# Recognizing an Exposed Tryptophan on an Acidic Helix

The site on this DUF357 domain-containing protein poses a mixed chemical problem. One helix displays a tryptophan and a tyrosine among several glutamates, so a binder must cover aromatic rings while accommodating charges that are costly to strip of water. The binder here is an antibody Fv. All structures and outcomes that follow are computed predictions, with no experiment behind them.

Target sequence: MAELKAVRDLIRAKYGGMKVLDSTLVREFLERGFEQKLLELYEEFTRGVCSLGYLAEQLGITTWEAYELLEKKGLRTSNL

Starting Fv: VH: EVQLVESGGGLVQPGGSLRLSCAASEFSVSDYWMSWVRQAPGKGLEWVSVILRRGTTLYADSVKGRFTISRDSSKNTLYLQMNSLRAEDTAVYYCARLNEHNAFDYWGQGTLVTVSS VL: DIQMTQPPSPLFASVGDRVTITCRASQSVGDHLAWYQQKPGKAPKLLIYKASSLQSGVPSRFSGSGSETEFTLTISSLQPDDFATYYCQQVKSESPTFGQGTKVEIK

Numbering runs sequentially along each chain. Binder residues are marked heavy or light, and unmarked residues belong to the target. Each candidate is made from, and compared with, the best design so far, called the incumbent.

At the start, heavy W33, W47, V50, L58 and L98 and light P96 surround the target's W64. Heavy CDR2 faces E68, E71 and K72, while light CDR3 meets E57, T63, W64 and Y67.

## The loops around the helix

The first candidate, heavy N102R/F104W with light K92R, is predicted to diminish binding sharply. In the incumbent, heavy N102 hydrogen-bonds to T62, heavy F104 grazes W64, and light K92 forms a salt bridge with E57 and backbone hydrogen bonds with T63. The candidate cannot be placed reliably on the target, so its contacts are unknown. Every replacement adds bulk, which suggests crowding.

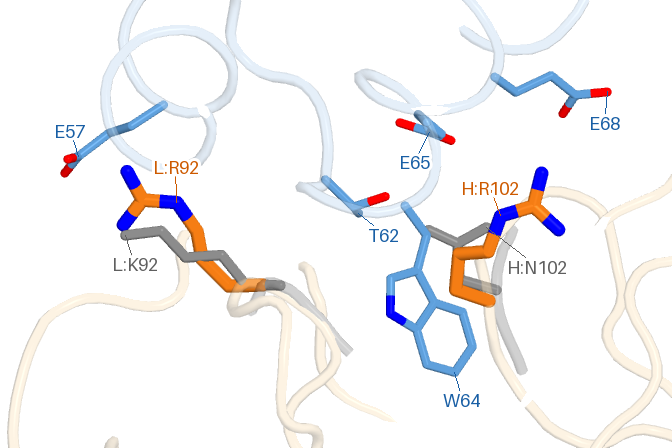
Light K92R and heavy N102R are overlaid on the earlier pose near E57, T62 and E65, with old side chains gray, new ones orange and target residues blue. In every panel, a dashed line is a polar contact in that particular model; the discussion ignores those that don't recur across predictions.

With heavy R53K/R54E/T56I, predicted binding is greatly reduced. Originally heavy R53 pairs with E68, heavy R54 lies against E71 and K72, and heavy T56 hydrogen-bonds to E71. No dependable complex emerges, but a new carboxylate beside the target's glutamates is a plausible liability.

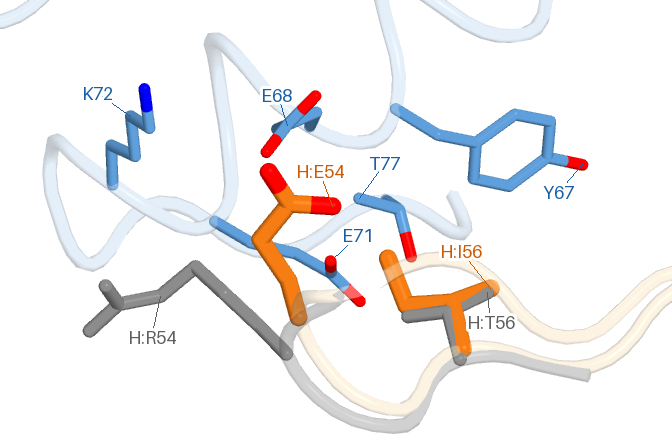
Heavy R54E/T56I is overlaid on the earlier pose beside Y67, E68, E71 and K72.

Heavy R54E/H101I with light V91N is also predicted to diminish binding severely. Heavy H101 only brushes A13, as light V91 does T62, and the new arrangement is uncertain. The recurrence of heavy R54E fits charge repulsion, although neither candidate isolates it.

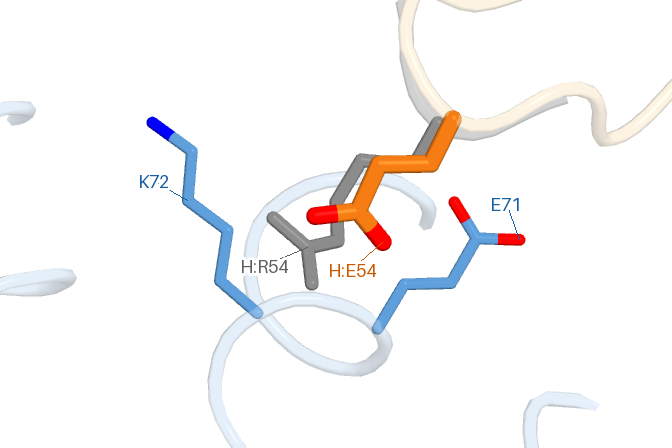
Heavy R54E is set on the earlier pose next to E71 and K72.

Combining heavy H101Y with light E94L/P96N leaves predicted binding much reduced. Light E94 hydrogen-bonds to Y67 and, through the backbone, to W64, against which light P96 rests. The model settles on no clear geometry; losing proline's rigid ring might loosen this loop.

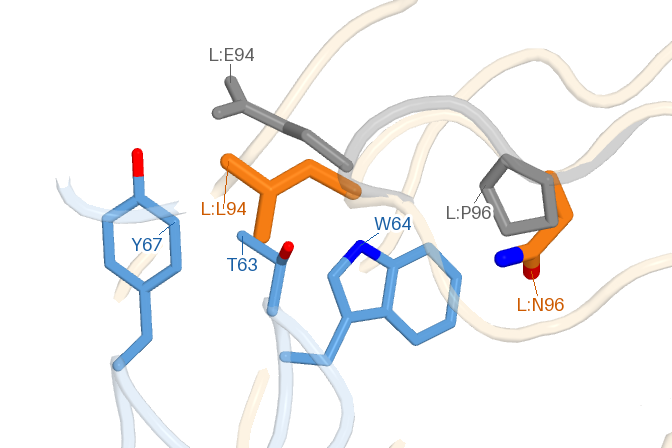
Light E94L/P96N is superimposed on the earlier pose with T63, W64 and Y67.

For heavy L52P/R54Y with light E94P, predicted binding is steeply reduced. Heavy L52 sits at the fringe of W64, Y67 and E68, and no trustworthy pose shows the new contacts. Proline restricts the backbone and lacks an amide hydrogen, so it could distort either loop or disrupt the backbone bond between light E94 and the target's W64.

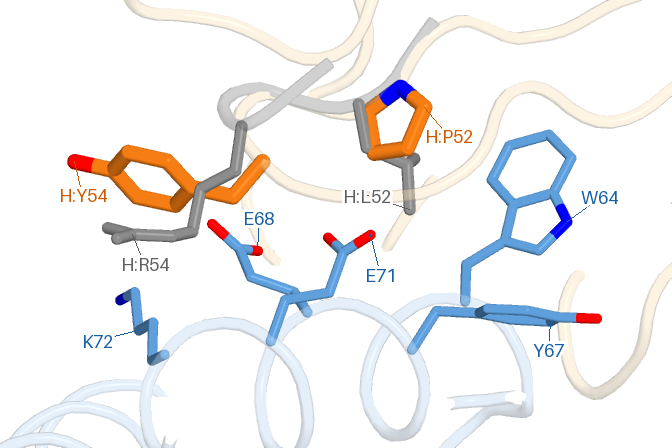
Heavy L52P/R54Y is overlaid on the earlier pose among W64, Y67, E68, E71 and K72.

Heavy R53L/T56Y with light S93D is predicted to diminish binding greatly. The heavy replacements alter the partners of E68 and E71, while the light one adds negative charge near T63 and W64. With the complex unresolved, the effects of bulk and charge cannot be separated.

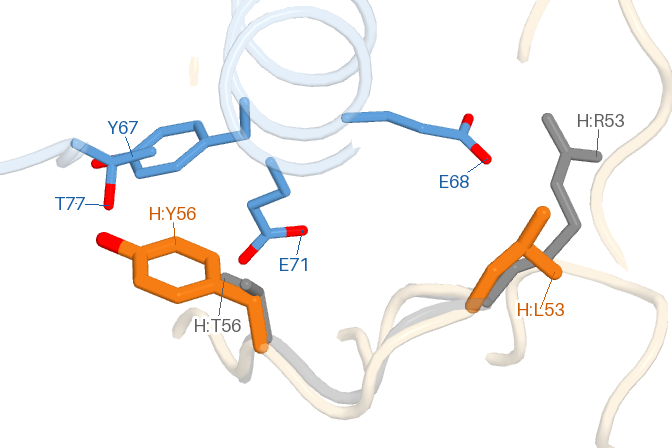
Heavy R53L/T56Y is placed on the earlier pose near Y67, E68 and E71.

Under heavy L52W/L58Y with light K50R, predicted binding is again strongly reduced. Heavy L58 lies against W64 and Y67, and light K50 hydrogen-bonds to the backbone of K14. Large rings may not fit where the leucines sit, though there is no reliable structure to confirm this.

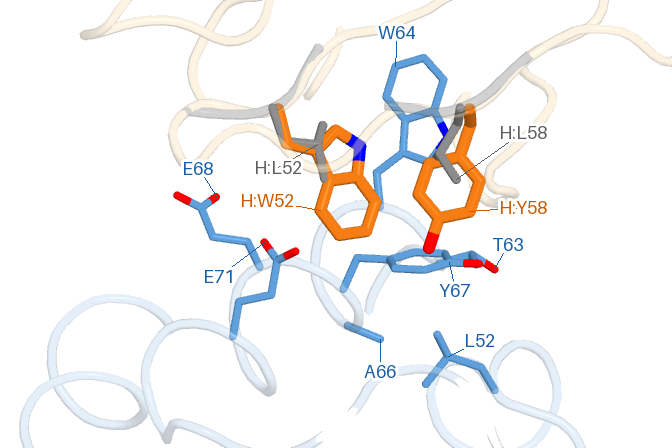
Heavy L52W/L58Y is overlaid on the earlier pose around W64, Y67 and E68.

Heavy N102H/F104I with light E94D is predicted to diminish binding by a wide margin. The original residues meet T62, W64, E65 and Y67, and the placement of their successors is unclear. Aspartate keeps glutamate's charge with less reach, and histidine repositions the hydrogen-bonding atoms, so geometry may be at fault.

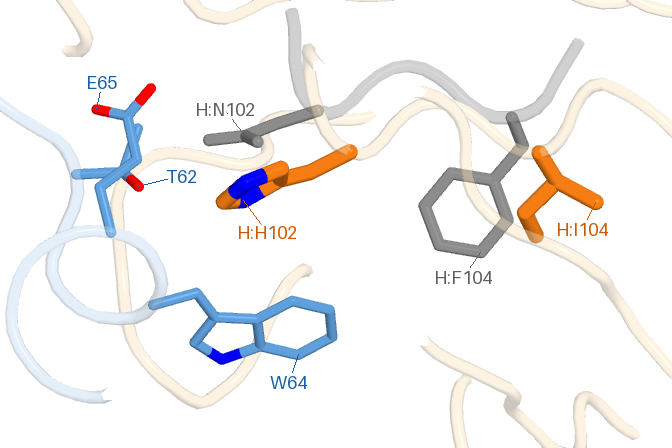
Heavy N102H/F104I appears with T62, W64 and E65.

When heavy T56S joins light K50Q/P96K, predicted binding is severely reduced. These positions face E71, K14 and W64, respectively. No convincing complex results, perhaps because lysine brings a charge into the nonpolar enclosure of the tryptophan.

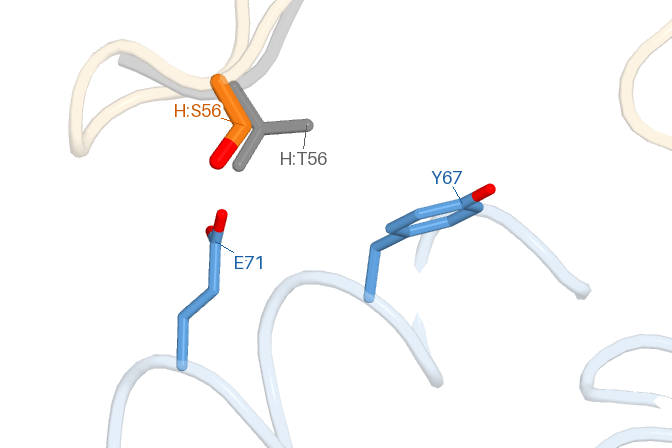
Heavy T56S is superimposed on the earlier pose beside Y67 and E71.

## The ends of the helix

Heavy R54Y alone is predicted to boost binding. Where arginine touches E71 and K72, tyrosine also covers E68. Nearby, heavy R53 gains packing and a backbone hydrogen bond with E68, and heavy T56 gains a backbone hydrogen bond with E71. A neutral residue may settle more easily on this patch of mixed charge. The earlier loss with heavy R54Y therefore probably involves the accompanying prolines. This candidate becomes the incumbent.

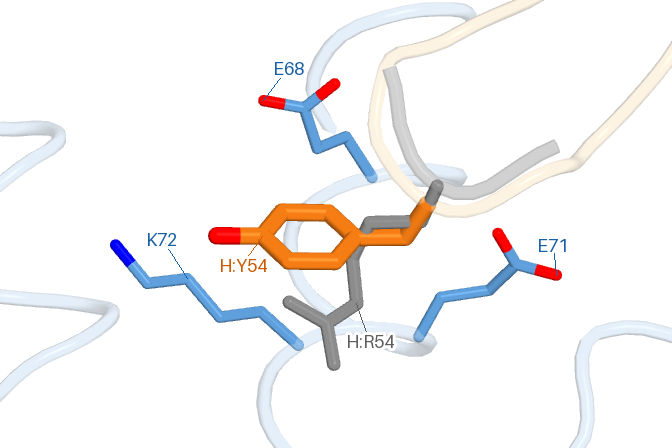
Heavy R54Y is shown with E68, E71 and K72.

With heavy L98I/E100T and light H32F added, predicted binding is improved. Light F32 spreads over G60, I61 and T62, where histidine covers only T62. Heavy T100 rests on A13 and removes a carboxylate near E65, while heavy I98 keeps the contact with W64. Heavy N102 loses its packing on E65, and light K50 its bond to K14. Broader nonpolar contact and less repulsion may outweigh those losses, though no single replacement can be credited. All three are carried forward.

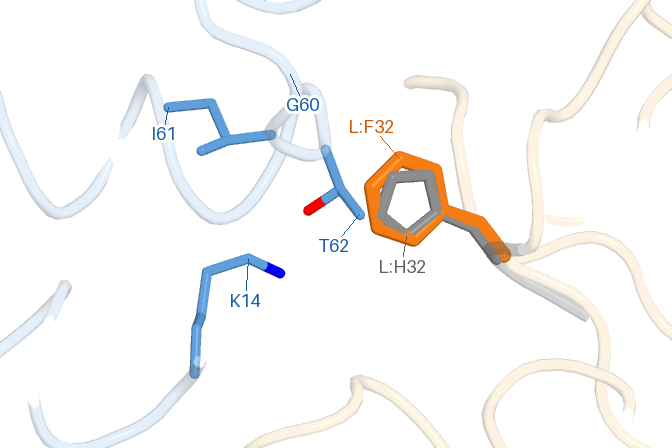
Light H32F appears beside K14, G60, I61 and T62.

## The tryptophan pocket and its periphery

Heavy S28T leaves predicted binding essentially unchanged. Neither residue makes lasting contact with the target from this CDR1 position, and the incumbent keeps serine.

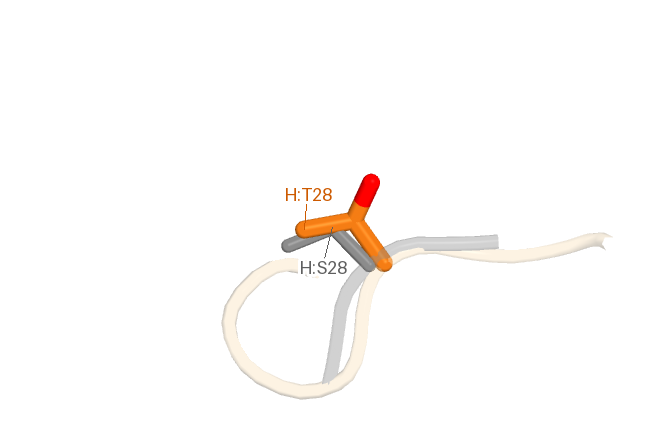
Heavy S28T is shown with no target residue near enough to draw.

Heavy V50R is predicted to diminish binding drastically. Valine lies directly against W64, whereas the arginine candidate has no well-defined bound position. Because the replacement stands alone, it suggests that this pocket cannot house a long, charged side chain, however acidic the surrounding target surface.

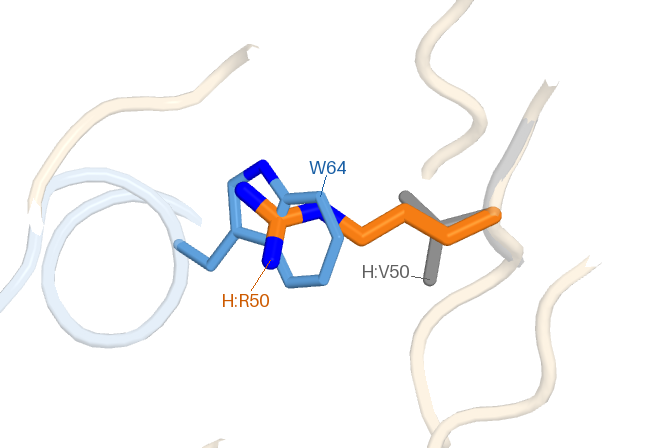
Heavy V50R is overlaid on the earlier pose next to W64.

After light S93G, predicted binding is about the same. Glycine, like serine, only skims T63 and W64, so the hydroxyl appears to contribute little. The incumbent stands.

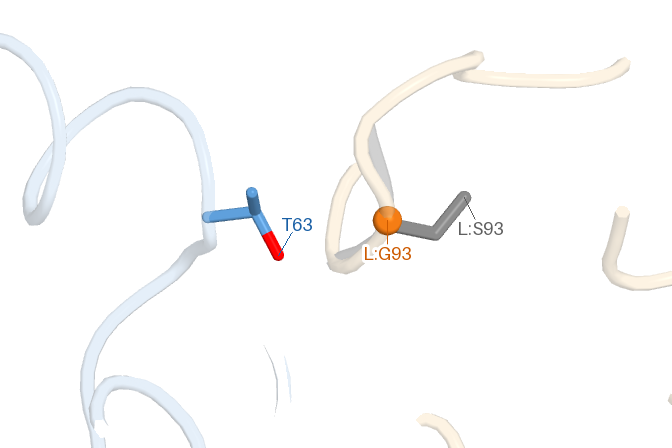
Light S93G is shown near T63.

With heavy V50F/T56N/T100V, predicted binding is greatly reduced. In the incumbent, heavy V50 touches W64, heavy T56 meets Y67 and E71, and heavy T100 rests on A13. The new contacts cannot be assigned with confidence. Phenylalanine may overfill the pocket, consistent with the arginine result, but the other replacements could contribute.

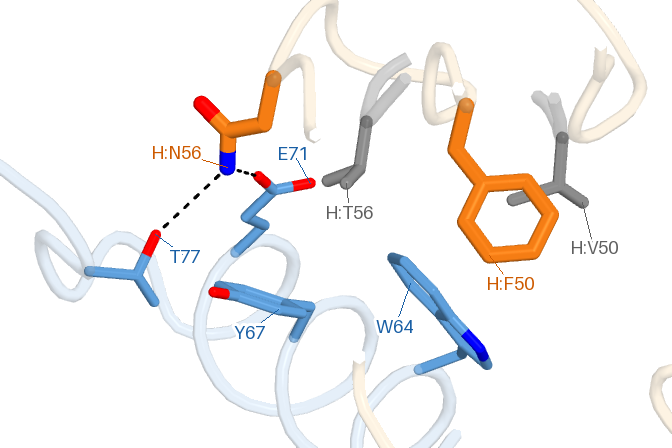
Heavy V50F/T56N appears with W64, Y67 and E71.

## The glutamate face

Heavy R53A/Y54A with light S93G is predicted to boost binding. Heavy A53 gives up the salt bridge and hardly reaches E68. Heavy A54 no longer covers E68 or K72, but stays against E71 and forms a backbone hydrogen bond with E68. Heavy T56 loses its hydrogen bonds to E71, and light G93 remains marginal.

These contacts, mostly losses, do not explain the gain. Since light S93G is neutral alone, the alanines probably matter more, perhaps by sparing the cost of immobilizing and desolvating large side chains. All three replacements enter the incumbent.

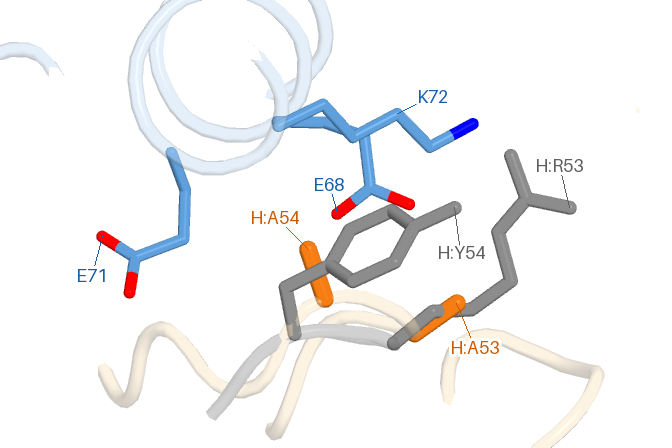
Heavy R53A/Y54A is shown alongside E68, E71 and K72.

With heavy W33V, predicted binding is reduced. The binder's tryptophan spans W64, E65 and E68 and hydrogen-bonds to E68, while valine reaches only W64. Heavy L58 also loses its packing on W64, and heavy N102 its bond to T62. New packing of heavy L52 on Y67, and hydrogen bonds from heavy A53 to E68 and heavy T56 to E71, apparently fail to compensate. An indole, with its broad face and donor nitrogen, seems suited to this boundary between aromatic and acidic surface. The incumbent is retained.

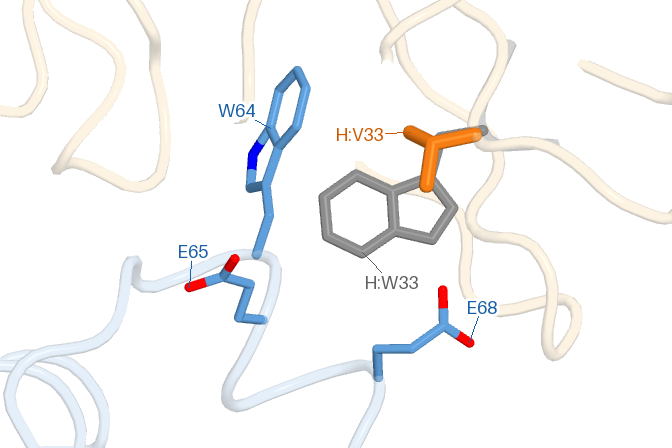
Heavy W33V appears with W64, E65 and E68.

## The whole interface

The best design carries heavy R53A/R54A/L98I/E100T and light H32F/S93G. Its predicted binding is greatly improved over the start, and its interface is modelled with confidence.

Final Fv: VH: EVQLVESGGGLVQPGGSLRLSCAASEFSVSDYWMSWVRQAPGKGLEWVSVILAAGTTLYADSVKGRFTISRDSSKNTLYLQMNSLRAEDTAVYYCARINTHNAFDYWGQGTLVTVSS VL: DIQMTQPPSPLFASVGDRVTITCRASQSVGDFLAWYQQKPGKAPKLLIYKASSLQSGVPSRFSGSGSETEFTLTISSLQPDDFATYYCQQVKGESPTFGQGTKVEIK

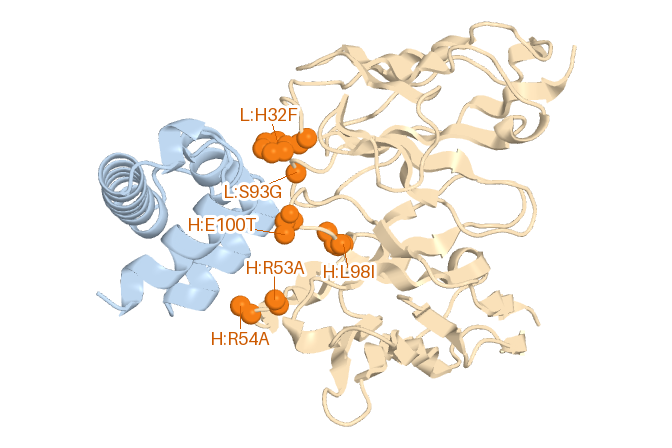
The final complex shows the target in pale blue and the binder in pale orange, with side chains that differ from the start as orange spheres.

The predictions favor a close, largely nonpolar enclosure for W64, built from heavy W33, W47, V50, L52, L58, I98 and F104 and light P96. Single replacements give the clearest guidance: keep a compact hydrophobic residue at heavy 50, and at heavy 33 a large aromatic that can hydrogen-bond to E68.

Around this core, the favored design places an aromatic ring at light 32 over the target's G60–T62 loop and a small neutral residue at heavy 100 against A13. It retains polar links from heavy N102 to T62 and E65, light K92 to E57 and T63, and light E94 to W64 and Y67, although these positions are only ever varied in combination. At heavy 53 and 54, small neutral residues and a backbone hydrogen bond suffice, and the salt bridge to E68 is dispensable.

The predictions argue against long, charged side chains in the pocket and against shrinking heavy W33. More tentatively, they disfavor extra bulk around W64, an acid at heavy 54 and new prolines in the contacting loops.